# Substitutions in an antibody Fv against Q10081

Target, UniProt Q10081: MSNLEFVYKYFNSLDVKELYDIYLLRTNVFVVEQKCAYPEVDEIDLKCGHLMLRNANGKLVAYARLIPEQQQTVRIGRVVVDPDERKNGYGRKLMLQALETSKQEFSSSKTFVLSSQEYAQPLYRSVGFKKCSDAYLEDGIPHVEMRLEL

Starting Fv: VH: QVQLVQSGAEVKKPGSSVKVSCKASGYTFTDYYMHWVRQAPGQGLEWIGEIDPSDSYTDYNQKFKGRATITADKSTSTAYMELSSLRSEDTAVYYCAREGYELYGYPFDYWGQGTLVTVSS VL: QIQLTQSPSSLSASVGDRVTITCSASQSISYMYWYQQKPGKAPKAWIYGASELESGVPSRFSGSGSGTDYTLTISSLQPEDFATYYCQQYHSYPLTFGGGTKVEIK

Folding the sequences together gives this model.
Amino acid sequence: MSNLEFVYKYFNSLDVKELYDIYLLRTNVFVVEQKCAYPEVDEIDLKCGHLMLRNANGKLVAYARLIPEQQQTVRIGRVVVDPDERKNGYGRKLMLQALETSKQEFSSSKTFVLSSQEYAQPLYRSVGFKKCSDAYLEDGIPHVEMRLEL
Amino acid sequence: QVQLVQSGAEVKKPGSSVKVSCKASGYTFTDYYMHWVRQAPGQGLEWIGEIDPSDSYTDYNQKFKGRATITADKSTSTAYMELSSLRSEDTAVYYCAREGYELYGYPFDYWGQGTLVTVSS
Amino acid sequence: QIQLTQSPSSLSASVGDRVTITCSASQSISYMYWYQQKPGKAPKAWIYGASELESGVPSRFSGSGSGTDYTLTISSLQPEDFATYYCQQYHSYPLTFGGGTKVEIK
Repeated sequence: MSNLEFVYKYFNSLDVKELYDIYLLRTNVFVVEQKCAYPEVDEIDLKCGHLMLRNANGKLVAYARLIPEQQQTVRIGRVVVDPDERKNGYGRKLMLQALETSKQEFSSSKTFVLSSQEYAQPLYRSVGFKKCSDAYLEDGIPHVEMRLEL
Repeated sequence: QVQLVQSGAEVKKPGSSVKVSCKASGYTFTDYYMHWVRQAPGQGLEWIGEIDPSDSYTDYNQKFKGRATITADKSTSTAYMELSSLRSEDTAVYYCAREGYELYGYPFDYWGQGTLVTVSS
Repeated sequence: QIQLTQSPSSLSASVGDRVTITCSASQSISYMYWYQQKPGKAPKAWIYGASELESGVPSRFSGSGSGTDYTLTISSLQPEDFATYYCQQYHSYPLTFGGGTKVEIK
């Protein structure tokens, strides 16, 4: 049976190995695989929640960050799945947990938002997000804003 | 067992319209986008547009905007594509294709069998 | 819109030959997708994310590339590999496909 474990922590509660694992996964996919030579690590990391999915071996297989915003809104960002762990449904599991964790950690949350690359829209649609903007460039790459209302 | 079953072949005169159907089964119809792609004889693939069956949101390749109309009927789990003002160059096999949602996965995971539309004068 | 240029448009090769198909994008993209199509059939997903094989795809197939230049390689061509191969992008709308490469066995 599944031995998956979700771990959620604010930045100041991360230990150094967790931080290492998060940045290794994010940089390997966003910087190296996607060839995006832009600052991957930013100051938002210091002030948000970090949602980790680990398998039975303790490997970080998926990650997202949860950023509380005004007006009962949570922004989900940096959604990523380890290249060797794809096609196991971890992206959808991560997103469902991100919604559930946000309700628990930000009890008044009603609105969830994210900025999606075009190829990633299908994942977010599968958990109830809808496109709510035209395409715009973020770091030179086409994105759309997506929203889920409770 | 996801299946997409399309309507049968059609022969049309120039200037007329055609409406192709795509009946989905084996999954929740409203959870996935449906796309339409065509292939002229001996030619490559061309994206026509997409629909979200849950709310009927559509987007079209600019080439077909004004002539193509994509619709969905939730009660029968059927998507439709209508192409108006037909010309001989619209002769093609028309496919419906379901959009997969696996992150980093292929965008079209299941395809209909295709519908040949022949436009002849 | 992003144009995808496949090369060659067709080729004939012998069983056991190494075959390489290229797909060039008109601008940099993050991922390339590949489909195999047999005559009279709908396309089938073959390679996703530029290099990941779909389930059931023989290991003699491989994909590579980044930025604007992508390849599909068959290391030792088999008779069942007769098909047309298409590349596809989902980097920006409209979604576009390459013109296809028809592979024939001598």

The target site has a hydrophobic patch (Val79, Val81, Ala120, Leu123), basic residues (Arg86, Lys87, Arg125, Lys130, Lys131), and a region facing the light chain (Glu33, Gln34, Glu118, Tyr119).

Numbering is sequential along each chain, and residues without a heavy-chain or light-chain label belong to the target. All structures and outcomes are computed, and none has been confirmed by experiment.

## Heavy-chain Y33W

Heavy-chain Tyr33, in CDR-H1, lies against Arg125 and hydrogen-bonds to it. Against the target, Y33W makes for a far worse predicted binder.

Tryptophan touches Arg125 and Lys131 but loses the hydrogen bond. CDR-H2 contacts with Lys130 and Lys131 also rearrange, which may add to the cost.

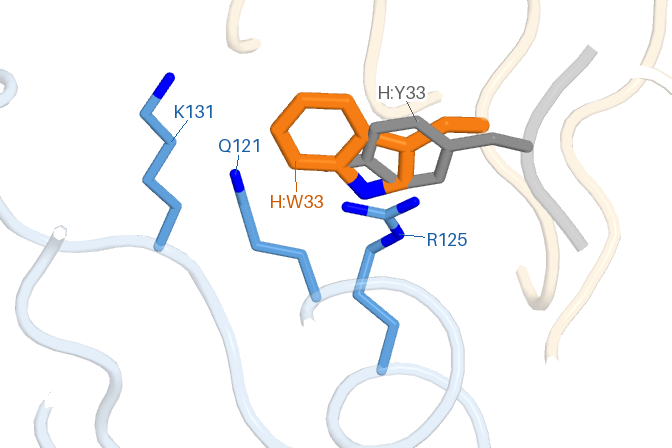
Heavy-chain Y33W near Gln121, Arg125 and Lys131, with the old side chain gray, the new one orange and target residues blue. These views use one predicted model apiece and draw its polar contacts as dashes; the text follows the consensus of the predictions, so the two can differ.

## Heavy-chain Y33W and light-chain H91T

Y33W is now paired with a substitution at light-chain His91, which touches Pro142 from CDR-L3. Should both be adopted, the target is predicted to be held about as tightly as by the starting design, which remains the running best.

The new residues still touch Arg125 and Pro142. H91T apparently offsets the cost of Y33W, though its own contacts do not show how.

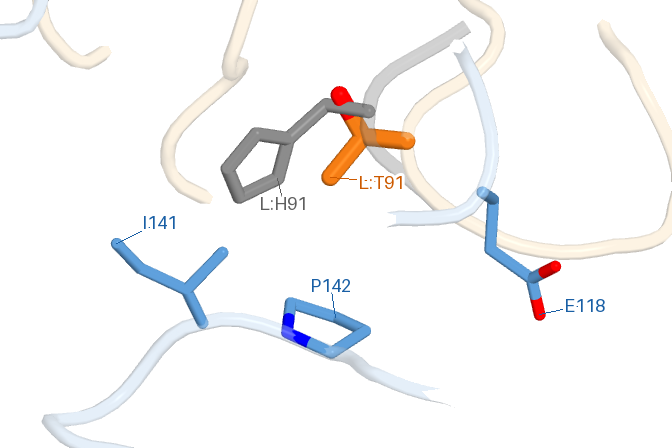
Light-chain H91T near Glu118, Ile141 and Pro142.

## Light-chain Y48E

Light-chain Tyr48, in the framework, rests against Lys87. Here is the call for Y48E: predicted binding is essentially flat, and the substitution is dropped.

Glutamate keeps the contact and adds a salt bridge. Light-chain Glu54 already pairs with Lys87, so another charge here may add little.

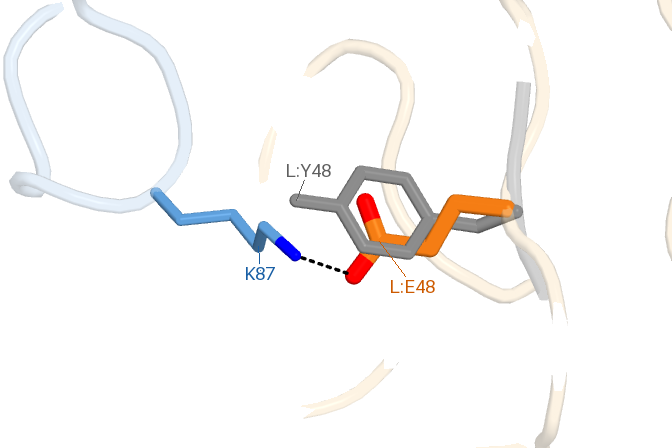
Light-chain Y48E beside Lys87.

## Heavy-chain Y33W and Y106T

Heavy-chain Tyr33 bonds to Arg125, while heavy-chain Tyr106, in CDR-H3, only grazes Lys87. This pair makes for a better predicted binder and becomes the running best.

Tryptophan lies against Arg125, and threonine has no lasting target contact. Since Y33W alone is harmful, Y106T makes the difference in this background, perhaps by letting CDR-H3 settle differently.

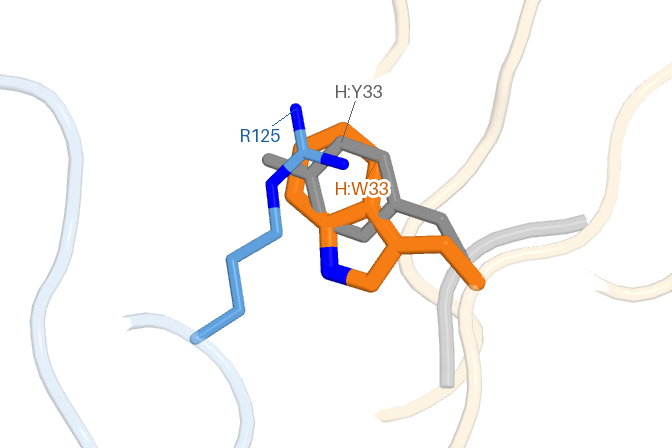
Heavy-chain Y33W beside Arg125.

## Heavy-chain Y101W with light-chain Y31A and H91M

Heavy-chain Tyr101 contacts Arg92, Pro122 and Ser126. Light-chain Tyr31 hydrogen-bonds to Glu33 and Gln34 and touches Tyr119, while light-chain His91 meets Ile141 and Pro142. Should these substitutions be adopted, the target is expected to be held more weakly.

The pose shifts, with alanine and methionine both meeting Glu118 and tryptophan leaving Pro122. Losing the bonds to Glu33 and Gln34 is a plausible cause, but no substitution is isolated.

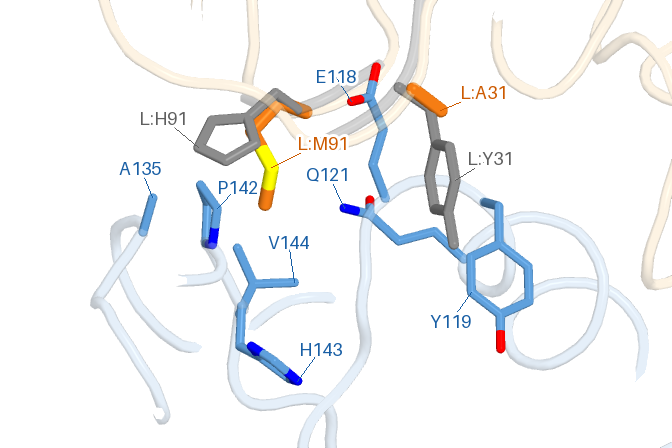
Light-chain H91M and Y31A near Glu118, Tyr119 and Pro142, with the old binder laid onto the new pose.

## Light-chain S30T, Y31R, E54H, Y90F and Y93R

In that order, the old residues engage Gln117, Glu33 and Gln34, Lys87, the Tyr119 backbone, and Glu118 and Arg125. The call for this set is that predicted binding is sharply down.

The arginines pair with Glu33 and Glu118 but approach Arg86 and Arg125, probably causing repulsion. Histidine loses the Lys87 salt bridge, and phenylalanine retains only packing against Tyr119. Any of these changes could contribute.

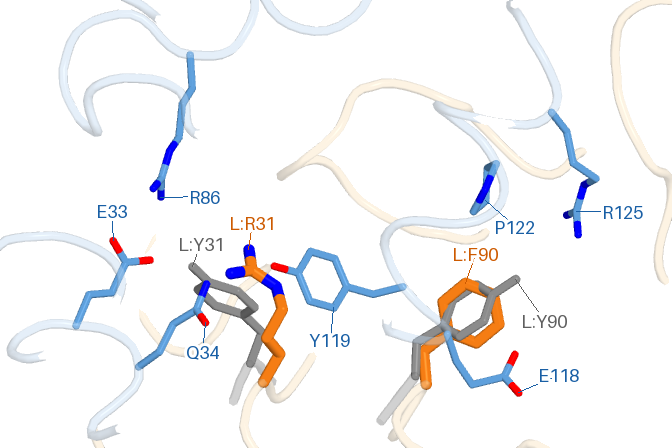
Light-chain Y31R and Y90F near Glu33, Arg86, Tyr119 and Arg125.

## Heavy-chain D31S, Y57S and G105D with light-chain S30T and H91T

Heavy-chain Asp31 has no stable contact, heavy-chain Tyr57 hydrogen-bonds to Lys131, and heavy-chain Gly105 brushes Lys87. Light-chain Ser30 bonds to Gln117, and light-chain His91 touches Ile141 and Pro142. Together, the substitutions make for a slightly better predicted binder, and all five carry forward.

Heavy-chain Asp105 forms a salt bridge with Lys87, and light-chain Thr30, one methyl group larger, adds packing against Gln34 and Tyr119. These gains may outweigh the contacts lost at heavy-chain Ser57 and light-chain Thr91, although the credit cannot be divided.

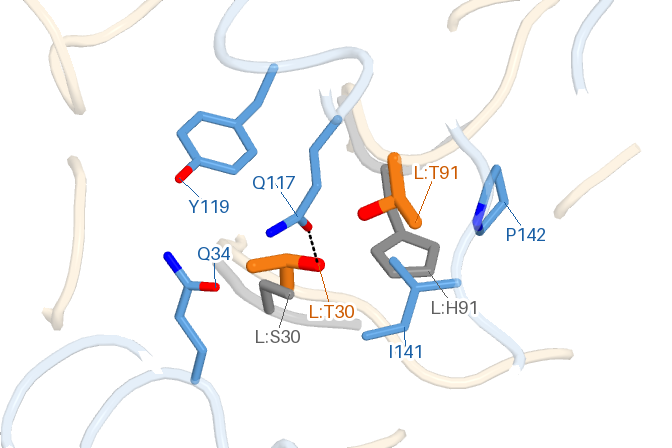
Light-chain S30T and H91T near Gln34, Gln117, Tyr119 and Pro142.

## Heavy-chain E50Q

Heavy-chain Glu50, in CDR-H2, forms a salt bridge with Arg125. With E50Q, the target is predicted to be held about equally tightly, so glutamate stays.

The bridge disappears, as does the one from heavy-chain Glu99. New packing of heavy-chain Trp33 against Gln121 and Pro122 may compensate.

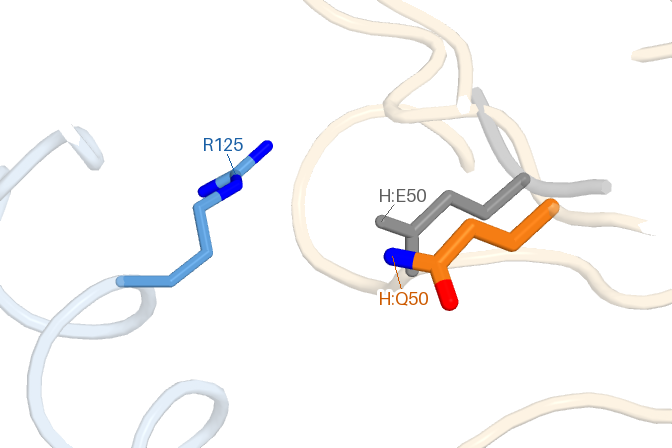
Heavy-chain E50Q beside Arg125.

## Light-chain S28Y

Light-chain Ser28, in CDR-L1, has no persistent target contact. The call for S28Y is that modelled binding is roughly flat, and serine stays.

Tyrosine reaches Ile141 and hydrogen-bonds to the Gln34 backbone. CDR-L3 loses contacts with Arg125 and Pro142, possibly cancelling the gain.

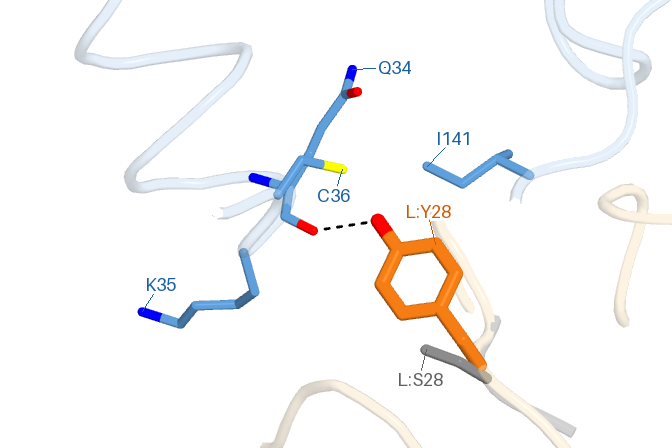
Light-chain S28Y near Gln34, Lys35, Cys36 and Ile141.

## Heavy-chain L103F

Heavy-chain Leu103, in CDR-H3, sits against Ala120 and Leu123. L103F makes for a slightly better predicted binder and joins the running best.

Phenylalanine keeps both contacts and also reaches Val79, Val81 and Gly91. The larger ring probably fills this hydrophobic patch more completely.

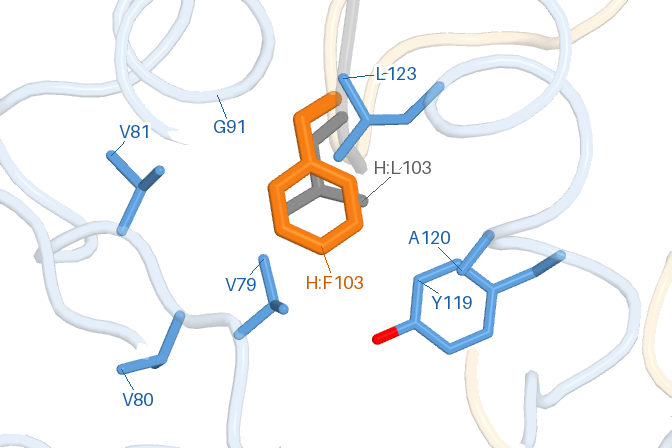
Heavy-chain L103F among Val79, Val81, Gly91, Ala120 and Leu123.

## Light-chain S28Y alongside heavy-chain Phe103

Light-chain Ser28 still lacks a regular partner. Should S28Y be adopted now, the target is expected to be held about as tightly, and the running best stands.

Tyrosine again reaches Gln34 and Ile141 while light-chain Thr91 leaves Pro142, suggesting another even trade.

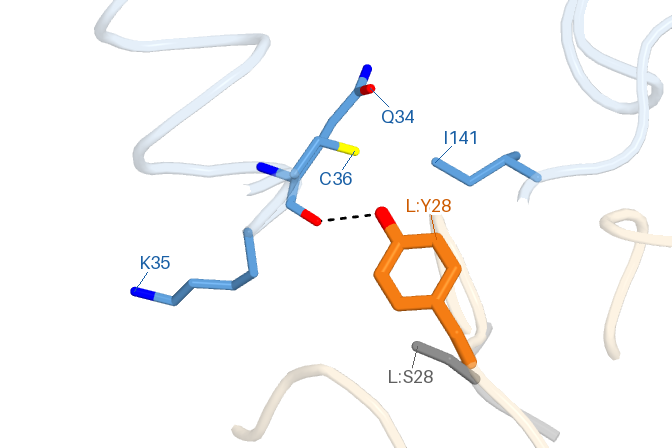
Light-chain S28Y beside Gln34, Lys35, Cys36 and Ile141.

## Heavy-chain S57Y and F103L with light-chain S28H

Neither serine has a lasting contact, whereas heavy-chain Phe103 spans the hydrophobic patch. Here is the call for this variant: predicted binding is far down.

Tyrosine bonds to Lys131 and histidine to Gln34, but leucine covers less of the patch, and heavy-chain Glu50 and Glu99 give up Arg125 to heavy-chain Asp52. Because L103F brings only a slight gain, its reversal probably does not explain the whole drop.

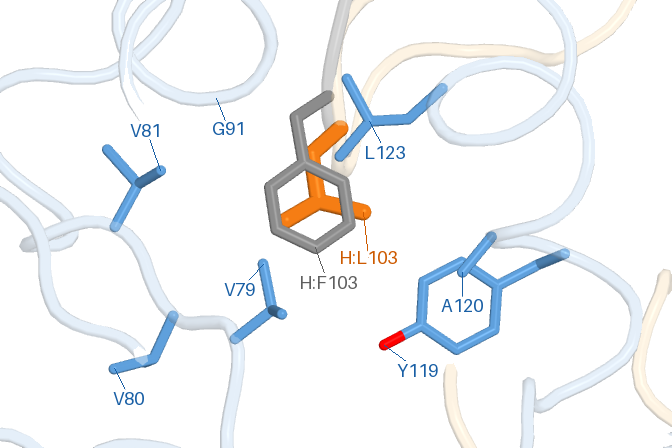
Heavy-chain F103L among Val79, Val81, Gly91, Ala120 and Leu123.

## Heavy-chain W33Y and E99F

Heavy-chain Trp33 rests against Arg125, and heavy-chain Glu99 pairs with that arginine while touching Pro122. The two substitutions make for a far worse predicted binder.

Both packing contacts survive, but the bridges from heavy-chain positions 50 and 99 to Arg125 are lost, along with one to Lys130. E50Q loses the same Arg125 bridges at no evident cost, so the bulky phenylalanine or the missing tryptophan may also matter.

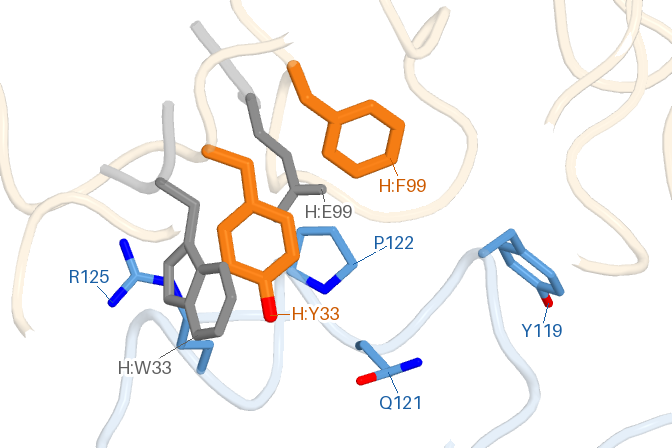
Heavy-chain E99F and W33Y near Tyr119, Gln121, Pro122 and Arg125.

## Heavy-chain G100L and Y101S

Heavy-chain Gly100 skims Pro122, and heavy-chain Tyr101 lies across Arg92, Pro122 and Ser126. Should both substitutions be adopted, the target is predicted to be held far more weakly.

Leucine adds no contact, serine scarcely reaches the target, and heavy-chain Phe103 slips off Val81 and Gly91. The loop may need the aromatic ring, glycine's backbone freedom, or both.

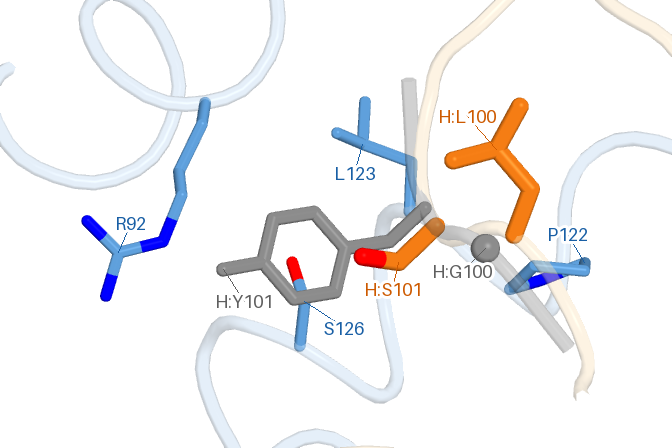
Heavy-chain Y101S and G100L near Arg92, Pro122, Leu123 and Ser126.

## What this target wants from a binder

The overall best carries heavy-chain D31S, Y33W, Y57S, L103F, G105D and Y106T, with light-chain S30T and H91T. It is predicted to bind far better than the starting design, through a confidently modelled interface.

Final Fv: VH: QVQLVQSGAEVKKPGSSVKVSCKASGYTFTSYWMHWVRQAPGQGLEWIGEIDPSDSSTDYNQKFKGRATITADKSTSTAYMELSSLRSEDTAVYYCAREGYEFYDTPFDYWGQGTLVTVSS VL: QIQLTQSPSSLSASVGDRVTITCSASQSITYMYWYQQKPGKAPKAWIYGASELESGVPSRFSGSGSGTDYTLTISSLQPEDFATYYCQQYTSYPLTFGGGTKVEIK

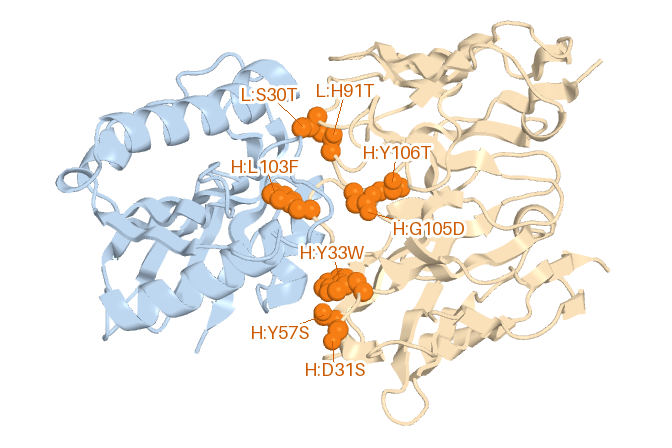
The final complex, with the target pale blue, the binder pale orange and the substituted side chains as orange spheres.

The predictions favor an aromatic CDR-H3: heavy-chain Phe103 on the hydrophobic patch, heavy-chain Tyr101 across Pro122, and heavy-chain Tyr104 against Val81 and Tyr119. Light-chain Tyr31, Tyr90 and Tyr93 combine packing with hydrogen bonds nearby.

They also favor acids facing the basic residues. Heavy-chain Glu50 and Glu99 meet Arg125, heavy-chain Asp52 and Asp55 meet Lys130, and heavy-chain Asp105 and light-chain Glu54 meet Lys87. Not every bridge appears essential, and an added contact need not help.

The models disfavor heavy-chain Y33W on its own. On the less specific evidence of combined substitutions, they also argue against shrinking heavy-chain Tyr101 or light-chain Tyr31, adding bulk at heavy-chain positions 99 and 100, and placing arginines near Arg86 or Arg125.